# Editing a minibinder against an anti-sigma factor

The target was an anti-sigma factor from Actinomycetes, possibly a single domain of it.

Target sequence: MLILLAACGGDDPGTTTTAPGEATQKYPDVIDVTVTEEPGGTYRFDVTISSPYDTPERYADAWRVITPDGEQLGIRELLHDHAAEQPFTRSLGGVEIPDGVSTVVVEGRDLVNGWGGATVEVEVSS

Starting binder sequence: ERYLFYYRFRTRRGNEITIILYPDGRLRIEVRRRDRPGQVLRYRYPVESINQMLYRVRQVLRILQ

The two are predicted to dock like this:
């Protein structure tokens, strides 16, 4: 259905919400994930991060793939800020997902504040 | 579990979006993209208002474009 967004567009006063991406944002947000099966049965993750607060001194410095129980399946280090490229996408291949795990969670890390922010849970059918 | 708001729709490109807002301010957005069959993305945001919910829904919809 059409809609809700067309009707609600342009005249929100914006006064009550802390906009994401302001200096008060402490953690990167994960905003998109694509999972692709690789030859041999591992997976490639393409993950899009929104960390518009990035500066050379404080930036999103990793994201990871975990099970719902918190087991880390893979981590992608981010070696510099992306102040000029927001949002941005980086990849990690070779991720093994254990048999019986159909859901994973992707979470970002901030250089100063650690793991946190909005996550994306990905359910993959087998 | 009880919700305050539930809405499911399809975009013109065939992506299915489900929006659920719970009384405690948890917002869940579920996305099934037509071009990624077999994968479901679930977003979870704490929101304090309907305006924050709409902001997050628009953010997700922009990703789908």
């Amino acid at each position: 259905m059409l809609i809700l967004l067309a009707a609600c567009g342009g005249d929100d006063p914006g006064t009550t919400t802390t906009a994401p991406g302001e200096a008060t944002q402490k953690y990167p947000d994960v905003i998109d994930v694509t999972v692709t099966e690789e030859p041999g049965g591992t997976y490639r993750f393409d993950v899009t991060i929104s960390s518009p607060y990035d500066t050379p001194e404080r930036y999103a410095d990793a994201w990871r793939v975990i099970t719902p129980d918190g087991e880390q399946l893979g981590i992608r280090e981010l070696l510099h800020d992306h102040a000029a490229e927001q949002p941005f996408t980086r990849s990690l291949g070779g991720v093994e997902i254990p048999d019986g795990v159909s859901t994973v969670v992707v979470e970002g890390r901030d250089l100063v504040n650690g793991w946190g922010g909005a996550t994306v849970e990905v359910e993959v059918s087998s | 579990e009880r919700y305050l708001f539930y809405y499911r729709f399809r975009t013109r490109r065939g992506n299915e979006i489900t929006i659920i807002l719970y009384p405690d301010g948890r917002l869940r957005i579920e996305v099934r993209r037509r071009d990624r069959p077999g994968q479901v993305l679930r977003y979870r945001y704490p929101v304090e208002s309907i305006n924050q919910m709409l902001y997050r829904v628009r953010q997700v919809l922009r990703i789908l474009q």

All structures and effects on binding were predicted by computation, not determined by experiment.

## Strand 4 and its surroundings

The first mutant changed the binder's Gln39 to Asp, Leu41 to Arg, Asn51 to Asp and Arg56 to Lys. On the target, Gln39 had contacted Val35, Leu41 had rested on Val120 and Val122, Asn51 had grazed Asp12, and Arg56 had met Pro20 and paired with Asp29. The predicted effect on binding was strongly negative. No reliable complex emerged, and no single edit could be blamed.

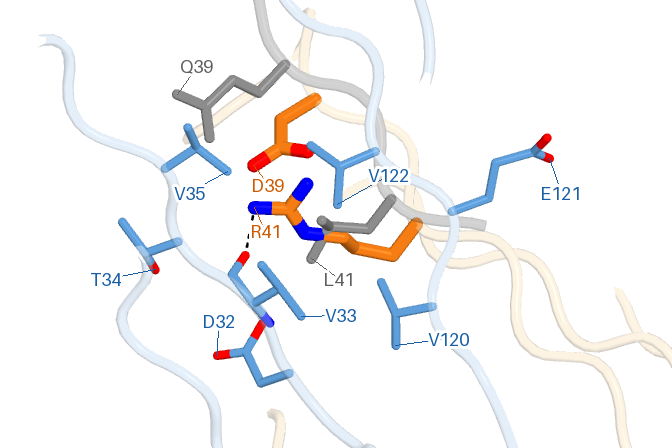
Leu41 to Arg and Gln39 to Asp near the target's Val35, Val120 and Val122, with old side chains gray, new ones orange and target residues blue. Here and below, any dashes link polar atoms that lie close in one sampled model; the text counts only contacts that most of the models share.

The next mutant changed only Leu41 to Lys, replacing the side chain that covered the target's Val120 and Val122. Relative to the running best, still the starting design, it was predicted to bind far worse. Again the binder found no convincing placement, probably because a charged group is costly to bury against valines.

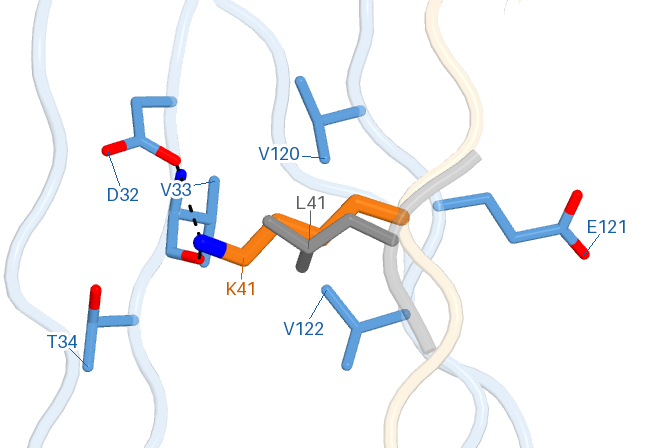
Leu41 to Lys beside the target's Val120 and Val122.

Tyr45 to Ala removed a ring that lay against the target's Ala118. With this edit, binding was expected to improve, and the mutant became the running best. Ala45 still touched Ala118, but the binder shifted, gaining an Arg44 backbone hydrogen bond to the target's Thr119 and an Arg33 salt bridge to its Asp32, while losing backbone bonds to its Glu123 and Ser125. The smaller side chain may have let this end of the strand settle closer.

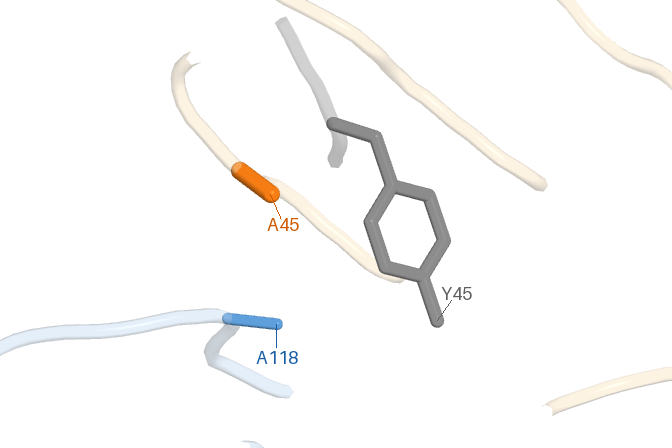
Tyr45 to Ala beside the target's Ala118.

Arg33 to Met, Val40 to Leu, Tyr43 to Phe and Asn51 to Pro came together. On the target, Arg33 had paired with Asp32, Val40 had skimmed Glu121 to Glu123, Tyr43 had packed on Ile31 and Val120 and hydrogen-bonded to the Ile31 backbone, and Asn51 had touched Pro20. The computed effect on binding was sharply negative. In a shifted pose, Leu40 reached the target's Glu123 and Phe43 its Ile31 and Ala118, but the salt bridge and hydrogen bond were gone. Either loss may have mattered.

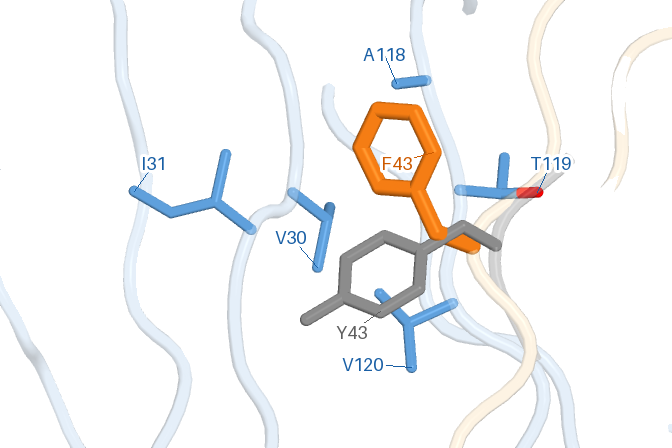
Tyr43 to Phe near the target's Ile31, Ala118 and Val120, with the old binder laid onto the new pose.

Leu41 to Ala and Arg44 to Glu altered, respectively, the contact with the target's Val120 and Val122 and a salt bridge to its Glu121. The mutant was predicted to bind worse than the running best. The binder moved, Ala41 hardly reached the valines, and Glu44 kept only the backbone bond to the target's Thr119. Lost packing and an acid facing an acid were both plausible causes.

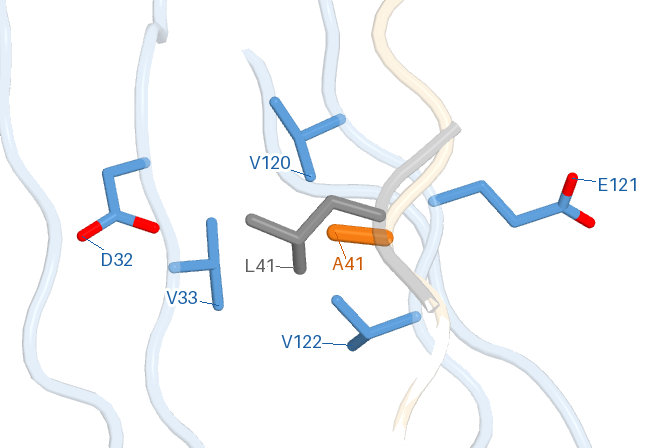
Leu41 to Ala near the target's Val120 and Val122.

## The helix, loop and strand together

Ala45 to Leu was paired with Tyr55 to Ala. Ala45 had touched the target's Ala118, while Tyr55 had lain on its Gly21 and Glu22 and hydrogen-bonded to its Gln25. With these edits, modelled binding weakened greatly. Leu45 kept its contact, Ala55 only brushed the target's Ala19, and a shift cost the binder's Arg36 its bonds to target residues 32 to 34. Renewed bulk at position 45 was one possible reason.

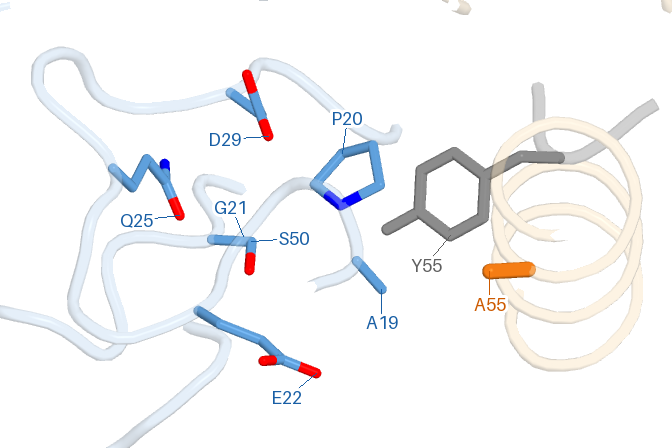
Tyr55 to Ala near the target's Gly21, Glu22 and Gln25.

Gln39 to Leu and Asn51 to Gln replaced one residue loosely beside the target's Val33 to Val35 and another resting on its Pro20. The predicted effect was strongly negative. Leu39 found the target's Val122, but as the binder shifted, Gln51 drew back from Pro20 and Tyr55 left the target's Gly21. The new hydrophobic contact apparently could not offset looser helix packing.

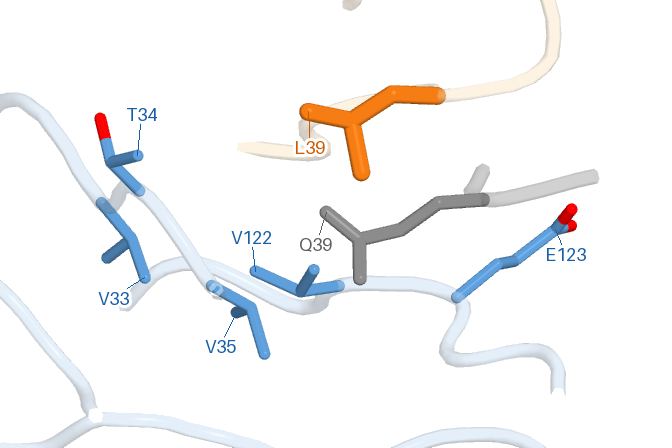
Gln39 to Leu near the target's Val35 and Val122.

Gln59 to Ile removed a helix side chain that hydrogen-bonded to the target's Ser50. Against the running best, the mutant was expected to bind much worse. Ile59 packed on the target's Ile31 instead, which suggested that nonpolar contact was a poor substitute for the hydrogen bond.

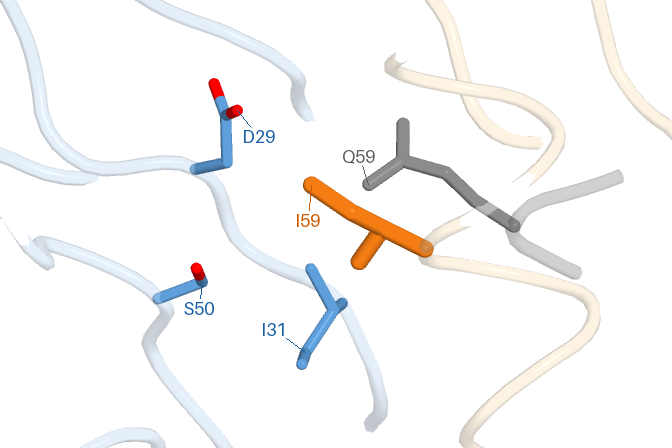
Gln59 to Ile near the target's Ile31 and Ser50.

Tyr43 to Glu replaced the residue that packed on the target's Ile31 and Val120 and bonded to the Ile31 backbone. With this edit, predicted binding weakened. The binder took a different pose, with Glu43 bonded to the backbone of the target's Ala118 but close to its Asp29. Lost ring packing and charge repulsion were the likely reasons.

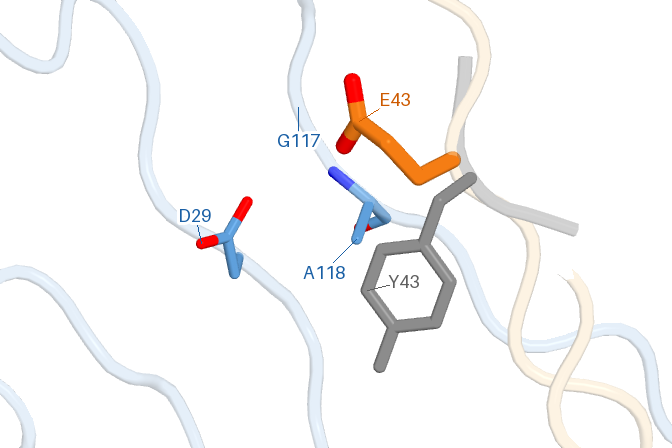
Tyr43 to Glu near the target's Asp29 and Ala118, with the old binder laid onto the new pose.

Another mutant combined Val40 to Phe, Arg42 to Tyr, Arg44 to Asn and Tyr55 to Ile. On the target, Val40 had made only glancing contact, Arg42 and Arg44 had paired with Glu123 and Glu121, and Tyr55 had met Gly21, Glu22 and Gln25. The computed effect was heavily negative. The pose shifted, and although Tyr42 hydrogen-bonded to Glu123, Phe40 and Asn44 scarcely engaged and Ile55 had no lasting contact. Losing both salt bridges and the backbone bond at position 44 probably contributed.

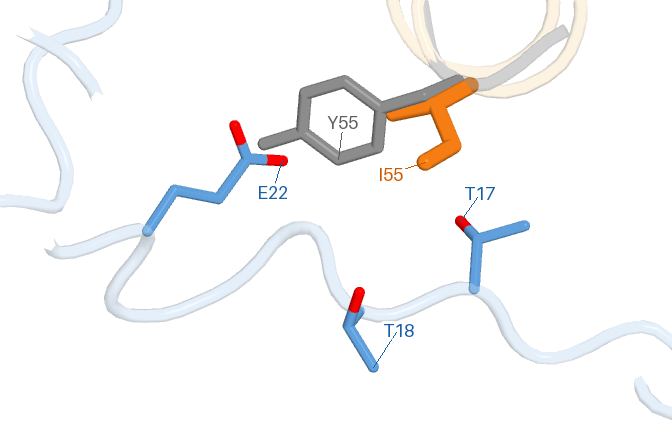
Tyr55 to Ile near the target's Thr17, Thr18 and Glu22, with the old binder laid onto the new pose.

## Around and behind the helix face

Ile17 to Val, in strand 2, and Met53 to Phe, in the helix, changed binder residues with no stable target contact. The mutant was predicted to bind better than the running best and replaced it. Neither new residue engaged the target. Elsewhere, Arg36, Gln39 and Tyr43 gained packing on the target's Thr34, Val35 and Ala118, respectively, though Tyr43 lost its hydrogen bond. Any effect was presumably indirect, through the binder's own fold.

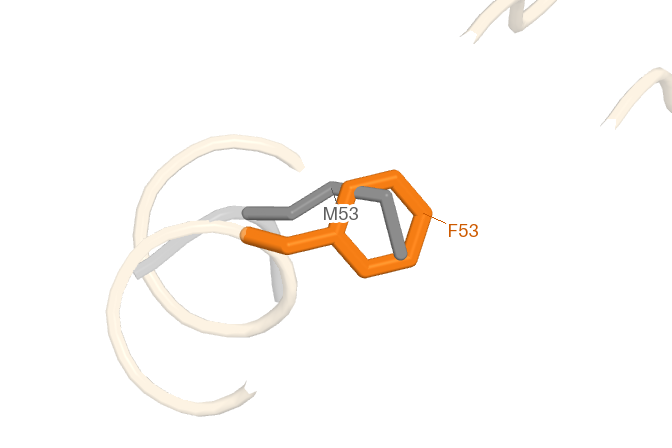
Met53 to Phe, with no target residue close enough to be drawn.

Arg2 to Leu, Val40 to Pro, Arg56 to Met and Arg58 to Ala followed. Arg2 and Arg58 had no regular target partner, Val40 had skimmed the target's Glu121 to Glu123, and Arg56 had paired with its Asp29. With these edits, binding was expected to improve, and all were carried into the new running best. Pro40 packed on the target's Glu123 and bonded to its backbone, Met56 packed on its Ala118, and Arg33 gained hydrogen bonds to its Val33 and Thr34. Arg42 switched from Glu123 to Glu121, which Arg44 released. Proline may have stiffened the loop entering the strand, though its share was not isolated.

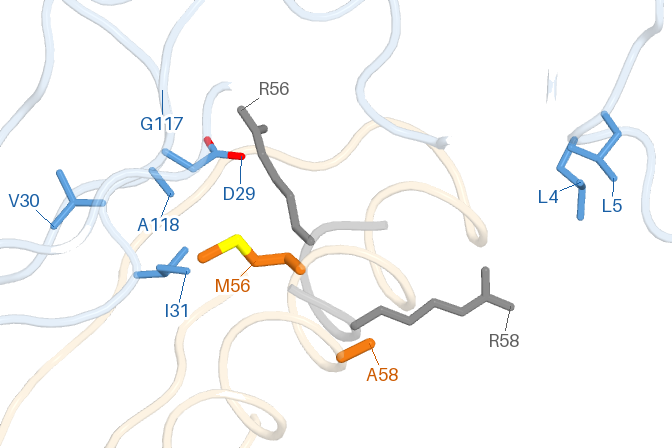
Arg56 to Met and Arg58 to Ala, with the target's Asp29, Ile31 and Ala118.

Gln39 to Asn came with Tyr55 to Met. Gln39 had hydrogen-bonded to the backbone of the target's Val35 and packed on Val35 and Val122, whereas Tyr55 by now only grazed the target. The predicted effect was strongly negative. Met55 touched the target's Pro20, but Asn39 lost the Val35 contacts, and Arg33 and Arg36 let go of the target's Thr34. Asparagine was perhaps too short to anchor the loop.

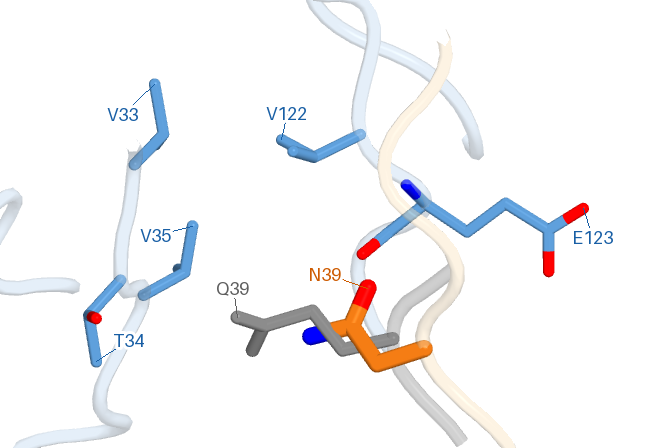
Gln39 to Asn near the target's Val35 and Val122.

Met56 to Ala shortened the side chain resting on the target's Ala118. Relative to the running best, the mutant was computed to bind far worse. Ala56 made no persistent contact, so methionine's reach probably mattered for filling this space.

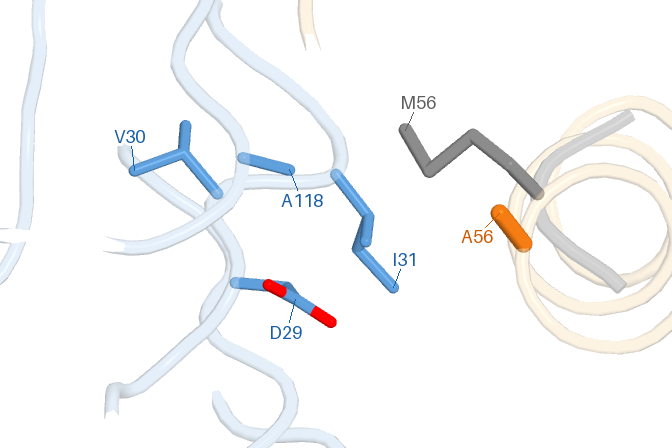
Met56 to Ala near the target's Ile31 and Ala118.

Tyr55 to Glu replaced a ring in faint contact with the target's Pro20, Gln25, Asp29, Ser50 and Pro52. With this edit, predicted binding stayed about the same, and the running best was kept. Glu55 held no target contact, while Arg44 regained the target's Glu121. The ring seemed dispensable in this design, a caution against blaming position 55 for earlier combined mutants.

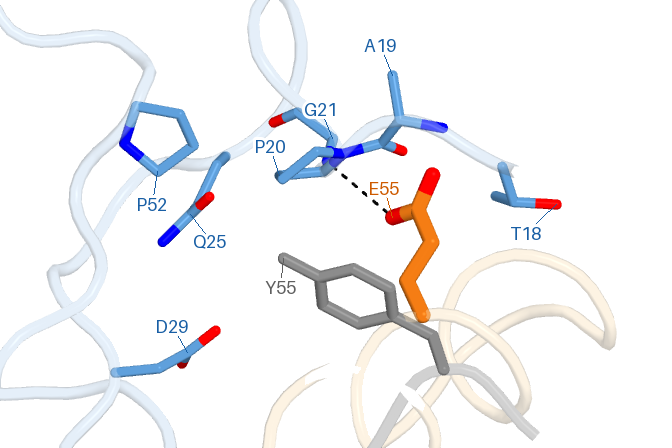
Tyr55 to Glu near the target's Pro20, Gln25 and Asp29.

## The paired strand and the adjoining helix

Leu41 to Ile and Arg44 to Lys changed the residue on the target's Val120 and Val122 and the one backbone-bonded to its Thr119. The modelled effect was sharply negative. Yet those contacts survived, and Lys44 added a salt bridge to the target's Glu121. The contacts did not explain this result.

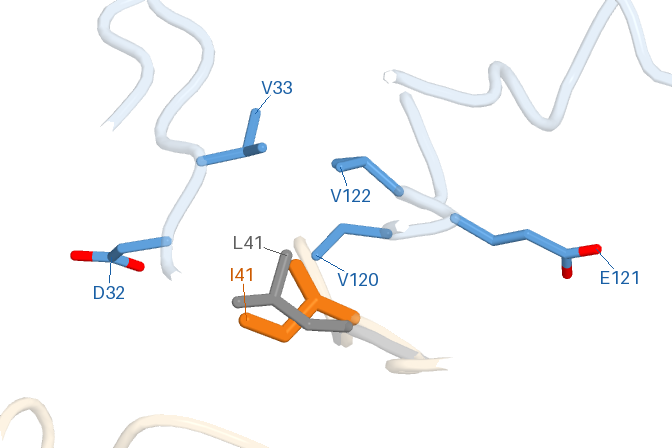
Leu41 to Ile beside the target's Val120 and Val122.

Asn51 to Ala altered a helix residue that by then had no consistent target partner. The mutant was predicted to bind about as well as the running best and was not adopted. Ala51 packed on the target's Pro20, apparently too small a contact to matter.

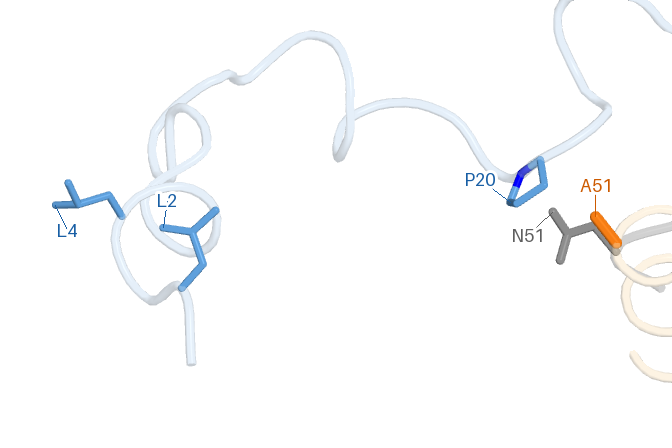
Asn51 to Ala near the target's Pro20.

Tyr43 to Arg, Tyr55 to Phe, Gln59 to Leu and Ile63 to Val were made together. On the target, Tyr43 had held Ile31 and Val120, Tyr55 had made only light contact, Gln59 had bonded to Ser50, and Ile63 had packed on Ile31 and Asp32. With these edits, binding was expected to weaken greatly. No dependable pose was found. The single edits at positions 43 and 59 made both likely contributors.

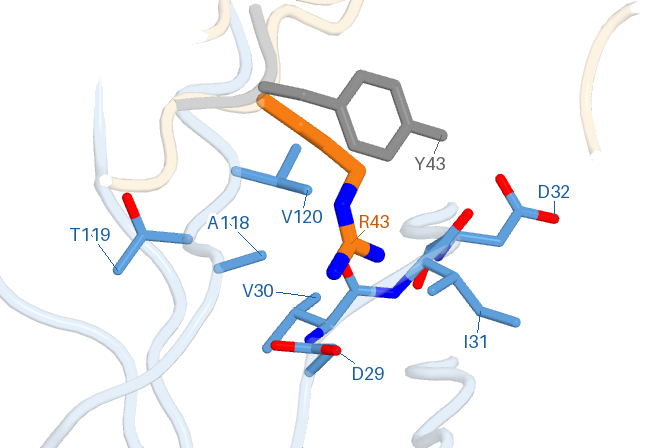
Tyr43 to Arg near the target's Ile31 and Val120, with the mutant laid onto the earlier design's pose.

## The interface as a whole

The best design carried Arg2 to Leu, Ile17 to Val, Val40 to Pro, Tyr45 to Ala, Met53 to Phe, Arg56 to Met and Arg58 to Ala. It was predicted to bind far better than the starting design, with a confidently modelled interface.

Final binder sequence: ELYLFYYRFRTRRGNEVTIILYPDGRLRIEVRRRDRPGQPLRYRAPVESINQFLYMVAQVLRILQ

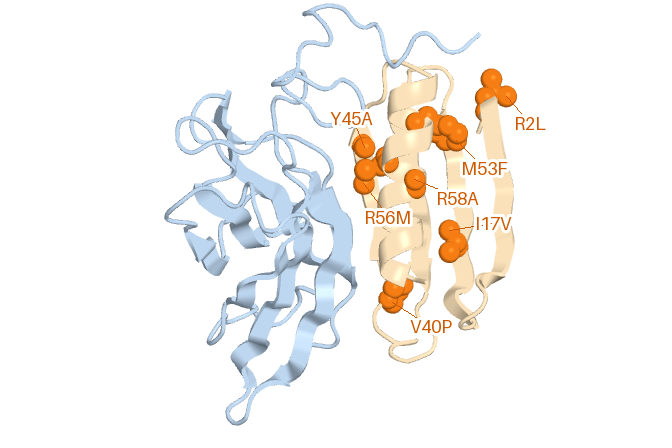
The final complex, with the target pale blue, the binder pale orange and side chains that differ from the start as orange spheres.

The predictions favored a binder whose Pro40, Arg42 and Arg44 paired backbone to backbone with the target's Glu123, Glu121 and Thr119. Side chains completed the fit: Leu41 on the target's Val120 and Val122, Tyr43 and Ile63 on its Ile31, and a small Ala45 and long, nonpolar Met56 on its Ala118. Polar contacts came from Gln59 to the target's Ser50, Gln39 to its Val35 backbone, and Arg33 and Arg42 to its Asp32 and Glu121, although the loop residues and arginines were never edited alone. Binder positions 51 and 55 each tolerated a substitution.

The predictions disfavored charge at binder positions 41 and 43, a tyrosine ring at 45, a short side chain at 56, and trading the hydrogen bond at 59 for hydrophobic contact.